The target was a DUF2653 domain-containing protein from Paenibacillus.

Target sequence: MRLSEQEIINAICMHLAERKQLQPTQIEVEMMWDEDYGFSAEVHSEGRSYIIIASTIKEAIARYMLTQHNVEVISEQIHLQLNEEIVADIIYN

Starting nanobody (VHH), numbered sequentially along the chain: QVQLQESGGGLVQAGDSLRLSCAASGRTDGIALMGWFRQAPGKEREFVAASFVKTYYADSVKGRFTISRNNAKNTVYLQMNSLKPEDTAVYYCVAAELGGEDDIDEFDRDAYWGQGTQVTVSS

Predicted complex (target, then binder):
Amino acid sequence: MRLSEQEIINAICMHLAERKQLQPTQIEVEMMWDEDYGFSAEVHSEGRSYIIIASTIKEAIARYMLTQHNVEVISEQIHLQLNEEIVADIIYN
Amino acid sequence: QVQLQESGGGLVQAGDSLRLSCAASGRTDGIALMGWFRQAPGKEREFVAASFVKTYYADSVKGRFTISRNNAKNTVYLQMNSLKPEDTAVYYCVAAELGGEDDIDEFDRDAYWGQGTQVTVSS
């Protein structure tokens, strides 16, 4: 299964909104990739700007898979990839 | 542990330029975010600039200061142009491992700090 960049952004918005008691529409996310640092995201919410790392992105994806698809996945099954856009590949055993 | 070594401070006149350097040593493989804060006498410490995938600046220095980075040397630089007396402060290098979420302009919770280098701009 593959999540598009927009689906990853939605997962992050839902995850952070729940933790911070906000609506997902109050959160803006820009996915980032760098040769040295790998995958991350810049988040804007309530006048704050902050960075989340790949482990937090995968945590959001795992929760999204459970809540939206009723599938339990662990971080080792989630592979962020840089294609034409950033995607997440979910590998089932 | 990470040690930060700053250099390049000094006394200059208004309109001059200076370049600060900060080299990180020790267990640096987890360091992702590097930047600069400054503290003038009698004032609170304030954010100046940060470097990650993107670069970030305080409004008071935008257009005059440029942060850059050499990841192979674990070194961050601050090029300070068109210096003003208001830029007089001790400049601190800061480096951080990124945790679950890290504010770009307030990354002091788990950060490593340098000893500071004095920048003095006379009229």
């Amino acid at each position: 299964m593959r999540l598009s960049e927009q689906e990853i952004i939605n997962a992050i918005c839902m995850h952070l909104a729940e933790r911070k008691q906000l609506q997902p529409t109050q959160i803006e996310v820009e996915m980032m990739w760098d040769e040295d640092y790998g995958f991350s995201a810049e988040v804007h919410s309530e006048g704050r700007s902050y960075i989340i790392i790949a482990s937090t992105i995968k945590e959001a994806i795992a929760r999204y898979m459970l809540t939206q698809h009723n599938v339990e996945v662990i971080s080792e099954q989630i592979h962020l990839q840089l294609n034409e856009e950033i995607v997440a590949d979910i590998i089932y055993n | 542990q990470v040690q930060l070594q700053e250099s390049g401070g000094g006394l200059v006149q208004a309109g001059d330029s200076l370049r600060l350097s900060c080299a990180a040593s020790g267990r640096t493989d987890g360091i992702a975010l590097m930047g600069w804060f400054r503290q003038a006498p009698g004032k609170e410490r304030e954010f100046v600039a940060a470097s990650f995938v993107k670069t970030y600046y305080a409004d008071s220095v935008k257009g005059r200061f440029t942060i850059s980075r050499n990841n192979a040397k674990n070194t961050v630089y601050l090029q300070m142009n068109s210096l003003k007396p208001e830029d007089t402060a001790v400049y601190y290098c800061v480096a951080a491992e990124l945790g679950g979420e890290d504010d770009i302009d307030e990354f002091d919770r788990d950060a490593y700090w340098g000893q500071g280098t004095q920048v003095t701009v006379s009229s």

Every structure and binding outcome here was predicted from a model of the interface, and none was measured.

## Trial 1: positions 56 and 98

The Tyr56His/Leu98Met variant was predicted to be a far worse binder than the starting design, which served as the first reference. In the binder, Tyr56 of CDR2 had hydrogen-bonded to target Glu42, and Leu98 of CDR3 had rested against target Ile53. The variant could not be placed reliably on the target, so its contacts were unknown.

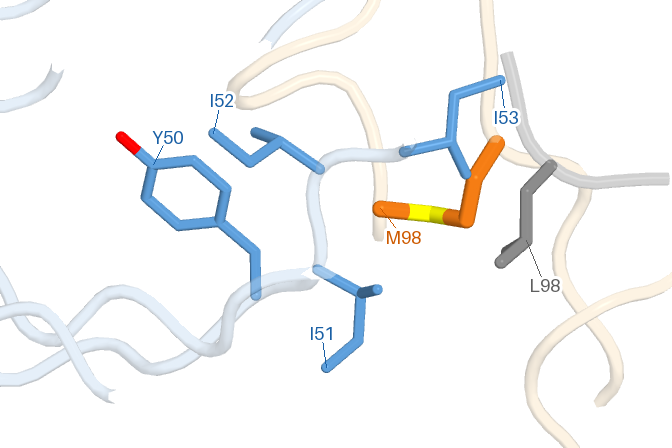
Leu98Met near target Ile51 and Ile53, with the old side chain in gray, the new one in orange and target residues in blue. Dashes in these pictures mark polar contacts in a single prediction; the text counts only contacts that most of the models share.

## Trial 2: position 102

Following Asp102Gly, the modelled complex was about as stable as before, and the reference was kept. Both residues at this CDR3 position formed a main-chain hydrogen bond with the backbone of target Ile51. Such a bond needs no side chain, which probably made the aspartate dispensable.

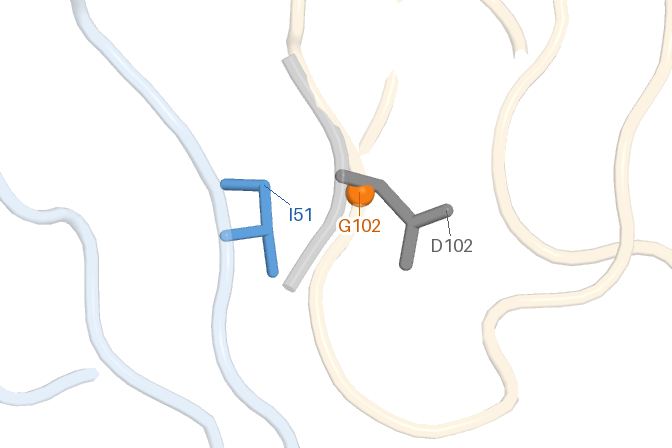
Asp102Gly beside target Ile51.

## Trial 3: positions 56, 98 and 99

In the Tyr56Glu/Leu98Thr/Gly99Lys variant, predicted recognition of the target was far poorer than in the reference. No dependable binding geometry emerged. A glutamate in place of binder Tyr56 may have repelled target Glu42, while the two CDR3 replacements brought polar groups near the hydrophobic target Ile53. Their effects could not be separated.

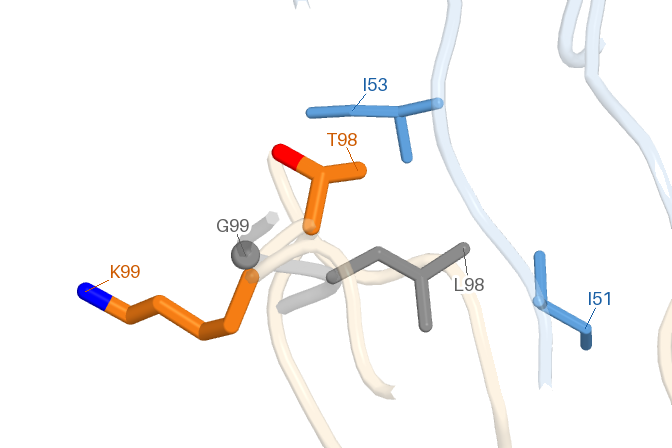
Leu98Thr/Gly99Lys laid onto the earlier design's pose, with target Ile51 and Ile53.

## Trial 4: positions 56 and 98

With Tyr56Gln/Leu98Phe, binding was expected to be severely compromised relative to the reference. The replacements removed the binder's aromatic ring from beside target Glu42 and introduced a bulkier residue near target Ile53. The modelled complex was too uncertain for contacts to explain the loss.

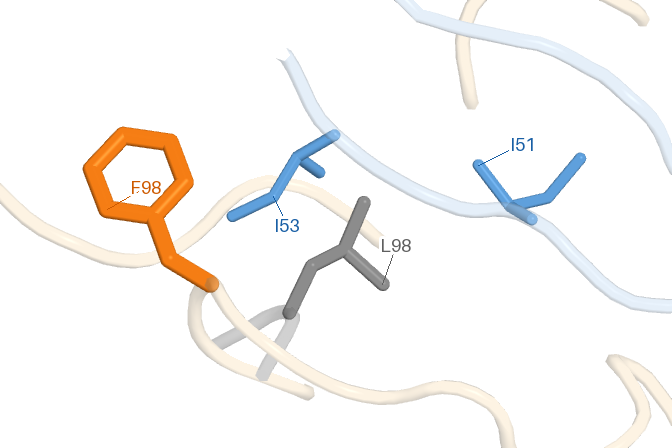
Leu98Phe with target Ile51 and Ile53.

## Trial 5: position 99

Gly99Leu on the binder moved predicted binding up, and the variant became the reference. The glycine had only grazed target Ile53, and the leucine had no lasting target contact. Nearby, however, binder Leu98 gained packing against target Tyr37, and binder Gly100 gained a backbone hydrogen bond with target Ile53. The binder's framework residues Arg69 and Asn71 lost their hydrogen bonds to target Tyr37. The benefit was probably indirect, perhaps from restricting the shape of CDR3.

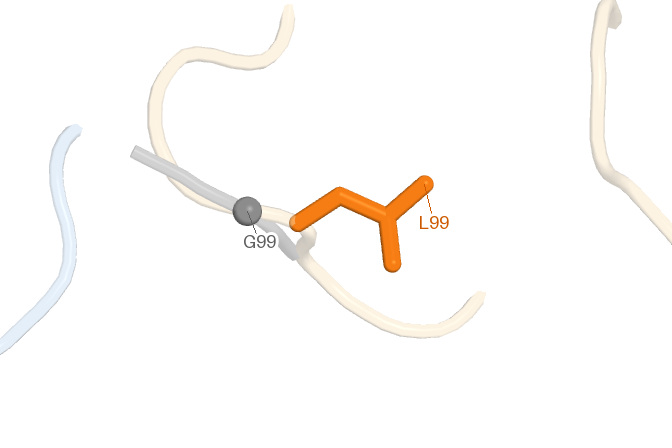
Gly99Leu, with no target residue close enough to be drawn.

## Trial 6: positions 100 and 101

The Gly100Asp/Glu101Ile variant looked, as modelled, like a worse binder than the reference. Binder Asp100 hydrogen-bonded to target Thr56 and the Ile53 backbone, and the framework bonds to target Tyr37 returned. Binder Ile101 gave up the glutamate's salt bridges to target Arg19 and Lys20, and took over the backbone bond to target Ile51 from binder Asp102. The lost charge pairing or the shifted backbone pairing may have outweighed the gains.

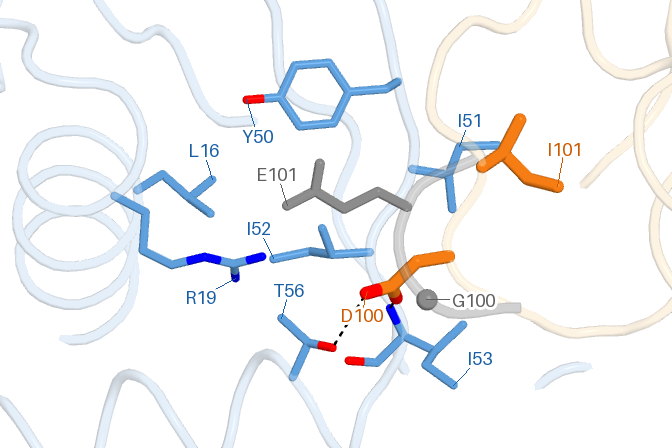
Gly100Asp/Glu101Ile among target Arg19, Tyr50, Ile51, Ile52, Ile53 and Thr56.

## Trial 7: position 101

Following Glu101Asp, the complex was computed to be less stable than that of the reference. Binder Glu101 had formed salt bridges with target Arg19 and Lys20 and lain against target Tyr50. Aspartate kept the charge but only brushed target Ile51, Ile52 and Thr56. Being one methylene shorter, it apparently missed the old partners without settling against new ones in this version of the loop.

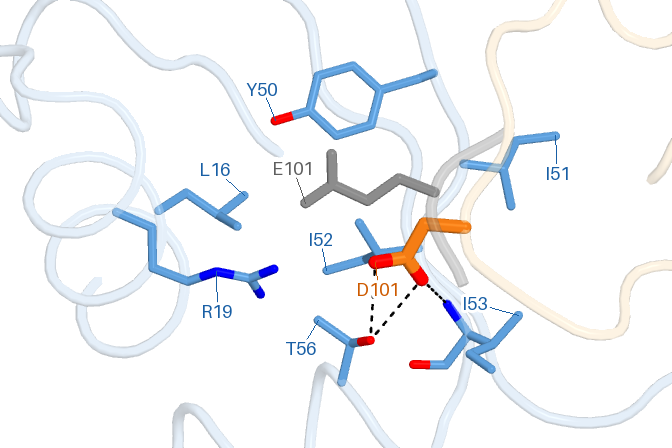
Glu101Asp with target Arg19, Tyr50, Ile51, Ile52 and Thr56.

## Trial 8: positions 98, 101 and 104

In the Leu98Gly/Glu101Val/Ile104Tyr variant, predicted recognition was much poorer than in the reference. Binder Leu98 had contacted target Tyr37, Ile51 and Ile53, binder Glu101 had supplied salt bridges, and binder Ile104 had lain along target Ser49, Tyr50 and Ile51. Altering all these CDR3 supports together probably disrupted the loop's fit, though there was no trustworthy pose to inspect.

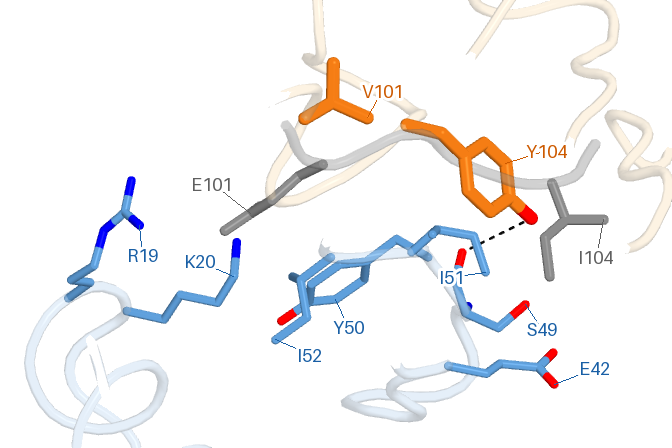
Glu101Val/Ile104Tyr with target Arg19, Lys20, Ser49, Tyr50 and Ile51.

## Trial 9: positions 52, 101 and 102

With Phe52Tyr/Glu101Asp/Asp102Val, binding was expected to improve, and all three replacements entered the reference. In CDR2, Tyr52 kept the ring's contacts with target Met32, Tyr37, Ser40 and Ile51 and added a hydrogen bond to Ser40. Binder Asp101 lacked the old salt bridges but sat against target Ile52 and hydrogen-bonded to target Thr56 and the Ile53 backbone. Binder Val102 kept the backbone bond to target Ile51 and added packing there.

The framework bonds to target Tyr37 returned, while the contacts gained in trial 5 disappeared. Since Glu101Asp alone had been unfavorable, its value seemed to depend on its companions, and no single replacement could be credited.

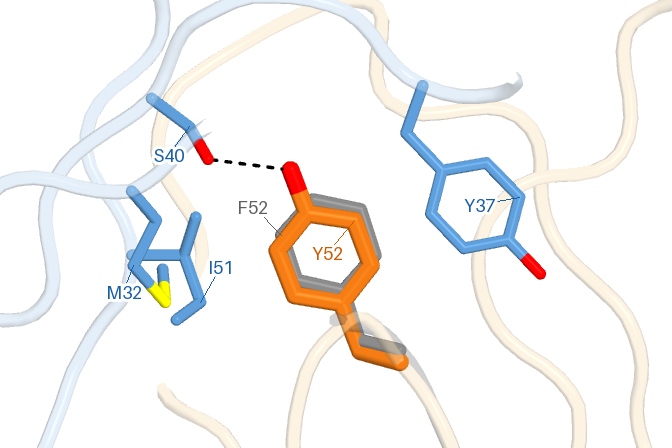
Phe52Tyr among target Met32, Tyr37, Ser40 and Ile51.

## Trial 10: position 56

Tyr56His on the binder left predicted binding roughly flat, and the reference retained tyrosine. Histidine, also a polar aromatic, reproduced both the packing and the hydrogen bond with target Glu42. This suggested that the loss in trial 1 came from Leu98Met or from the combination, although the surrounding sequence had since changed.

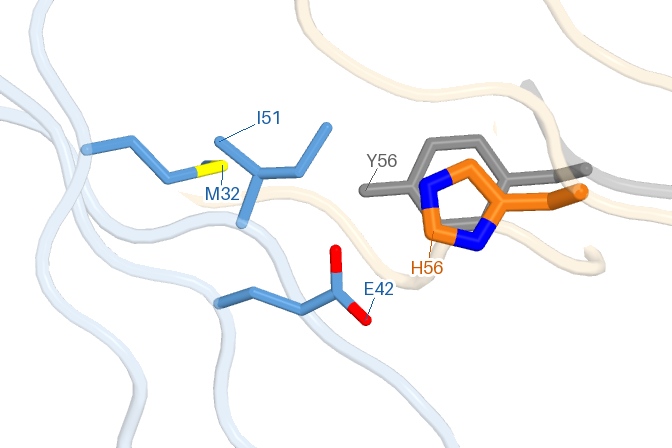
Tyr56His with target Met32, Glu42 and Ile51.

## Trial 11: positions 52 and 101

The Tyr52Phe/Asp101Met variant was predicted to bind less well than the reference. Binder Phe52 preserved the ring packing but lacked the hydroxyl for target Ser40. Binder Met101 touched target Leu16, Tyr50 and Ile52 but lost the hydrogen bonds to target Ile53 and Thr56. Nonpolar contact apparently did not make up for the missing polar bonds.

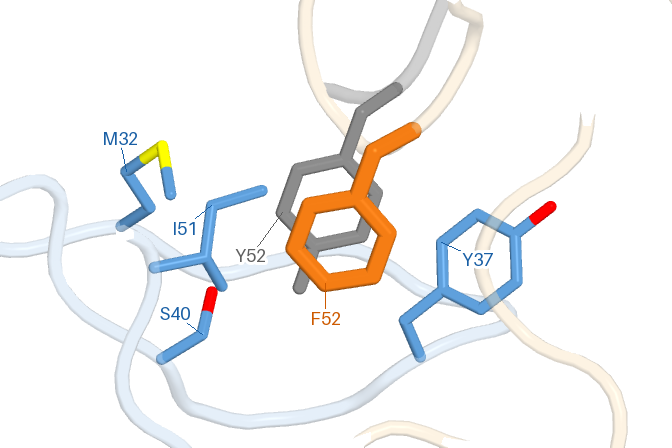
Tyr52Phe with target Met32, Tyr37, Ser40 and Ile51.

## Trial 12: positions 32, 52 and 103

Following Ala32Ile/Tyr52Trp/Asp103Val, the modelled complex was less stable than that of the reference. In CDR1, Ile32 hardly reached target Tyr37, against which the smaller alanine had packed. Binder Trp52 kept the bond to target Ser40 but lost contact with target Met32. Binder Val103 traded a salt bridge to target Arg48 for contact with target Tyr50, and binder Asp105 took up the arginine. Any of these could have contributed.

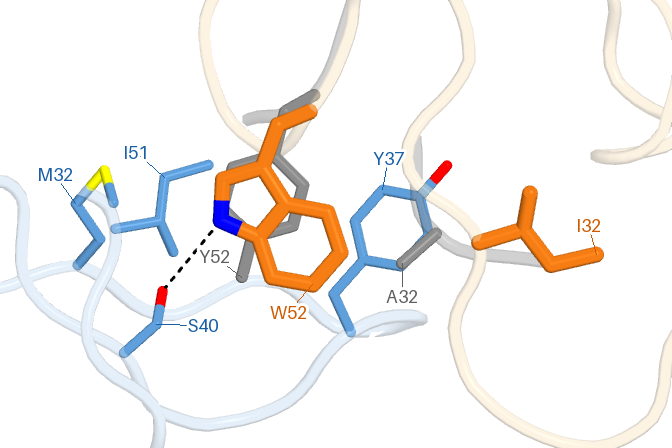
Ala32Ile/Tyr52Trp with target Met32, Tyr37, Ser40 and Ile51.

## Trial 13: position 56

In the Tyr56Arg variant, computed recognition was poorer than in the reference. The arginine replaced the tyrosine's contacts to target Glu42 with a salt bridge and also hydrogen-bonded to target Ser49. Other contacts appeared nearby, but binder Lys54 lost its own salt bridge to that glutamate. The new charge therefore seemed to compete with an existing one for the same partner.

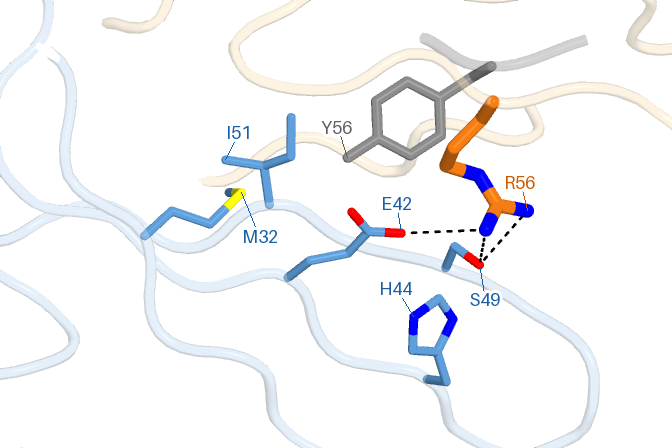
Tyr56Arg with target Glu42, His44 and Ser49.

## Trial 14: positions 98, 99 and 100

With Leu98Ser/Leu99Pro/Gly100Phe, binding was expected to fall far below that of the reference. Binder Ser98 only skimmed target Ile53, where leucine had packed. Binder Pro99 stayed peripheral, and Phe100 found no consistent partner. These small contact changes did not account for so large a loss. Adding a proline and removing a glycine may also have strained the CDR3 backbone.

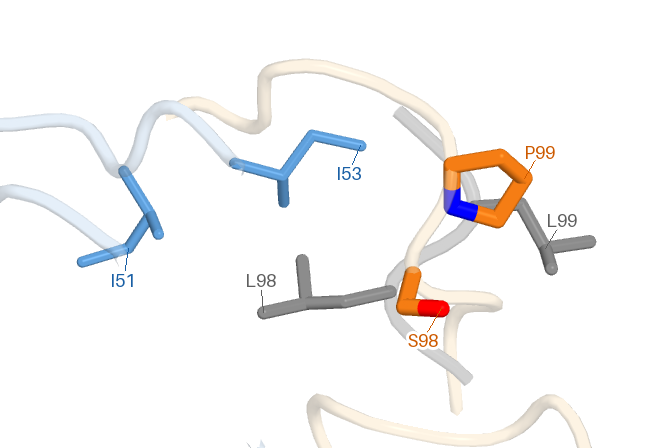
Leu98Ser/Leu99Pro near target Ile51 and Ile53.

## Trial 15: positions 54 and 56

Lys54Phe/Tyr56Gln on the binder sent predicted binding sharply down from the reference. Binder Phe54 still lay against target Met32 and Glu42 but could not form the lysine's salt bridges to target Glu30 and Glu42. Binder Gln56 hydrogen-bonded to target Ser49 instead of Glu42. This acidic patch thus lost its polar partners in CDR2, a likely cause of the drop.

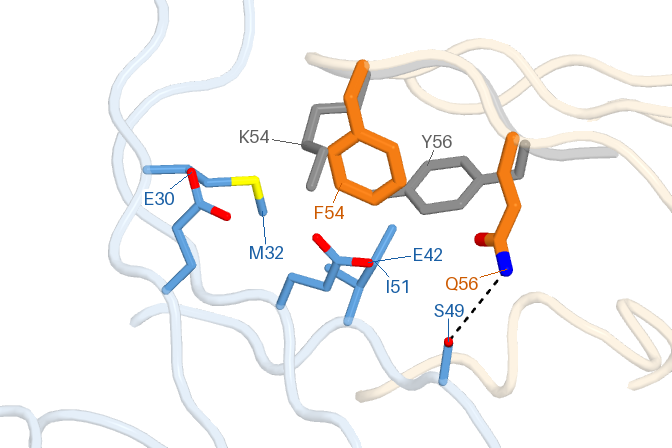
Lys54Phe/Tyr56Gln with target Glu30, Met32, Glu42 and Ser49.

## Trial 16: positions 52, 56 and 103

The Tyr52Thr/Tyr56Leu/Asp103Gln variant was modelled as a worse binder than the reference. Binder Thr52 lost the ring's contacts with target Met32, Tyr37, Ser40 and Ile51. Binder Leu56 touched target Ser49 instead of bonding to Glu42, which also lost its salt bridge from binder Lys54. Binder Gln103 met target Tyr50 but had no charge for target Arg48. Both lost packing and lost charge pairing plausibly mattered.

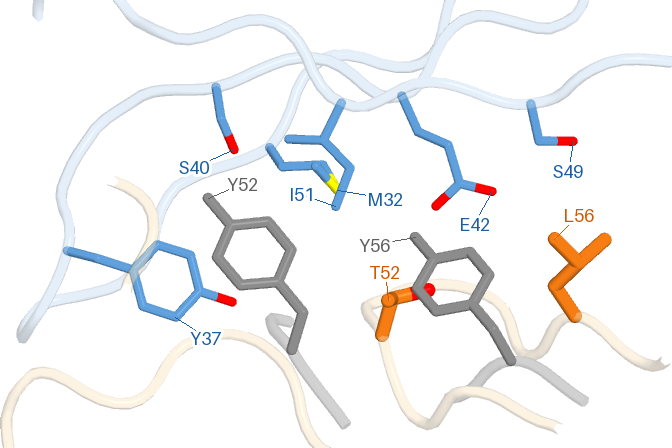
Tyr52Thr/Tyr56Leu with target Met32, Tyr37, Ser40, Glu42 and Ser49.

## Trial 17: positions 32 and 103

Following Ala32Leu/Asp103Asn, the predicted complex was less stable than that of the reference. Binder Leu32 contacted target Tyr37 as alanine had, while the neutral Asn103 lost the salt bridge to target Arg48. Binder Asp105 again paired with that arginine. It may have been an inferior substitute, although a cost from the larger residue in CDR1 could not be excluded.

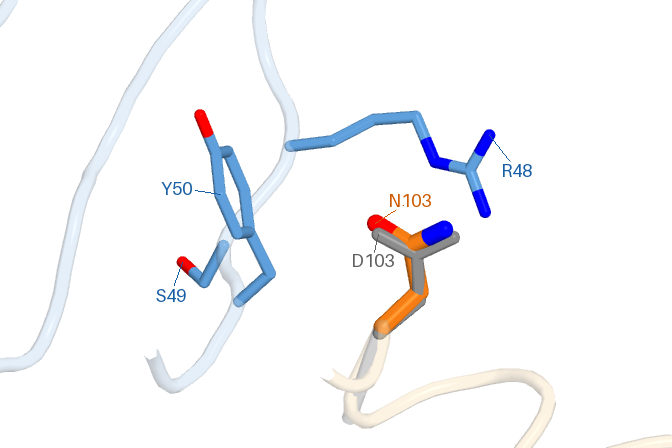
Asp103Asn beside target Arg48, Ser49 and Tyr50.

## Trial 18: position 101

In the Asp101Tyr variant, recognition was predicted to be poorer than in the reference. The tyrosine leaned on target Tyr50 and Ile52 but gave up the aspartate's hydrogen bonds to target Thr56 and the Ile53 backbone. As a lone replacement, it supported the inference that polar bonds were worth more here than added bulk.

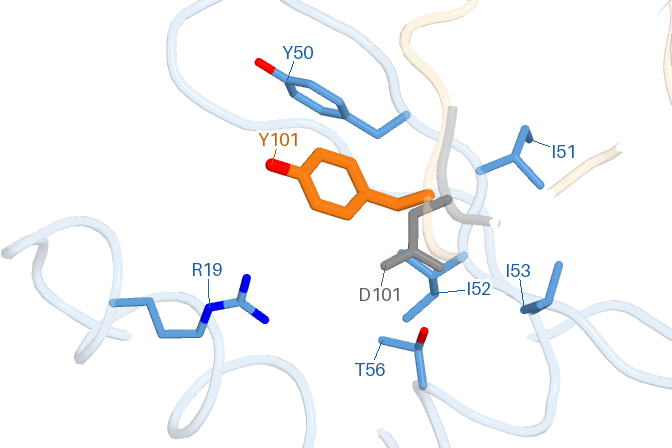
Asp101Tyr with target Tyr50, Ile52, Ile53 and Thr56.

## Trial 19: positions 103 and 108

With Asp103Glu/Asp108Gly, binding was expected to improve, and the variant became the reference. Binder Glu103 kept the salt bridge to target Arg48, and its longer side chain also packed against target Arg48 and Tyr50. Position 108 in CDR3 made no persistent target contact before or after. The extra packing offered a plausible explanation, but an indirect effect of Asp108Gly remained possible.

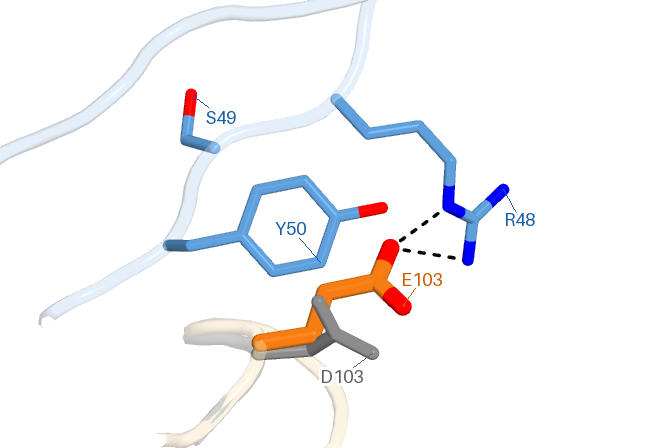
Asp103Glu beside target Arg48, Ser49 and Tyr50.

## The resulting design

The best design came from trial 19 and was predicted to bind far better than the start, with a confidently modelled interface. It carried Phe52Tyr/Gly99Leu/Glu101Asp/Asp102Val/Asp103Glu/Asp108Gly.

Final sequence: QVQLQESGGGLVQAGDSLRLSCAASGRTDGIALMGWFRQAPGKEREFVAASYVKTYYADSVKGRFTISRNNAKNTVYLQMNSLKPEDTAVYYCVAAELLGDVEIDEFGRDAYWGQGTQVTVSS

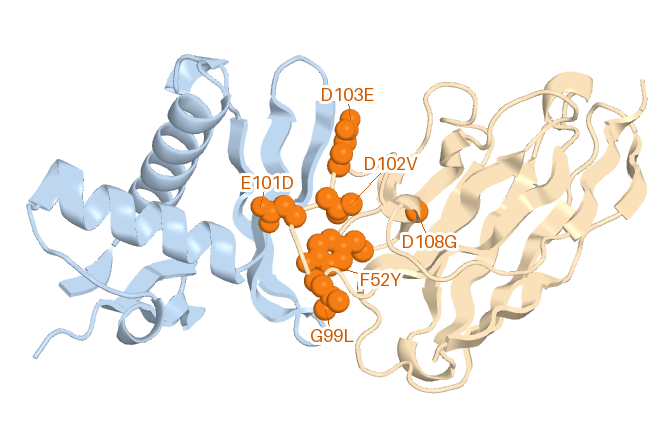
The whole final complex, with the target in pale blue, the binder in pale orange and side chains that differ from the start as orange spheres.

## What the predictions favored

In the binder's CDR2, the predictions favored tyrosine at 52, covering target Met32, Tyr37 and Ile51 while bonding to Ser40. They also favored lysine at 54 for target Glu30 and Glu42, and a hydrogen-bonding ring, tyrosine or histidine, at 56. Binder Ala32, Arg69 and Asn71 completed the contacts around target Tyr37.

In CDR3, they favored backbone pairing from Val102 and Ile104 to target Ile51 and Ser49, with binder Leu98 against target Ile51 and Ile53, and leucine over glycine at 99. Acidic residues suited two binder positions: aspartate at 101 for target Thr56 and the Ile53 backbone, when accompanied by binder Tyr52 and Val102, and glutamate at 103 for target Arg48, tested only alongside binder Gly108.

The predictions argued against arginine at binder position 56, hydrophobic residues at 101, loss of charge at 54 or 103, larger residues at 32, and threonine or tryptophan at 52. Every variant that replaced binder Leu98 was predicted to bind far worse. Apart from Tyr56Arg and Asp101Tyr, these cautions rested on replacements made in combination.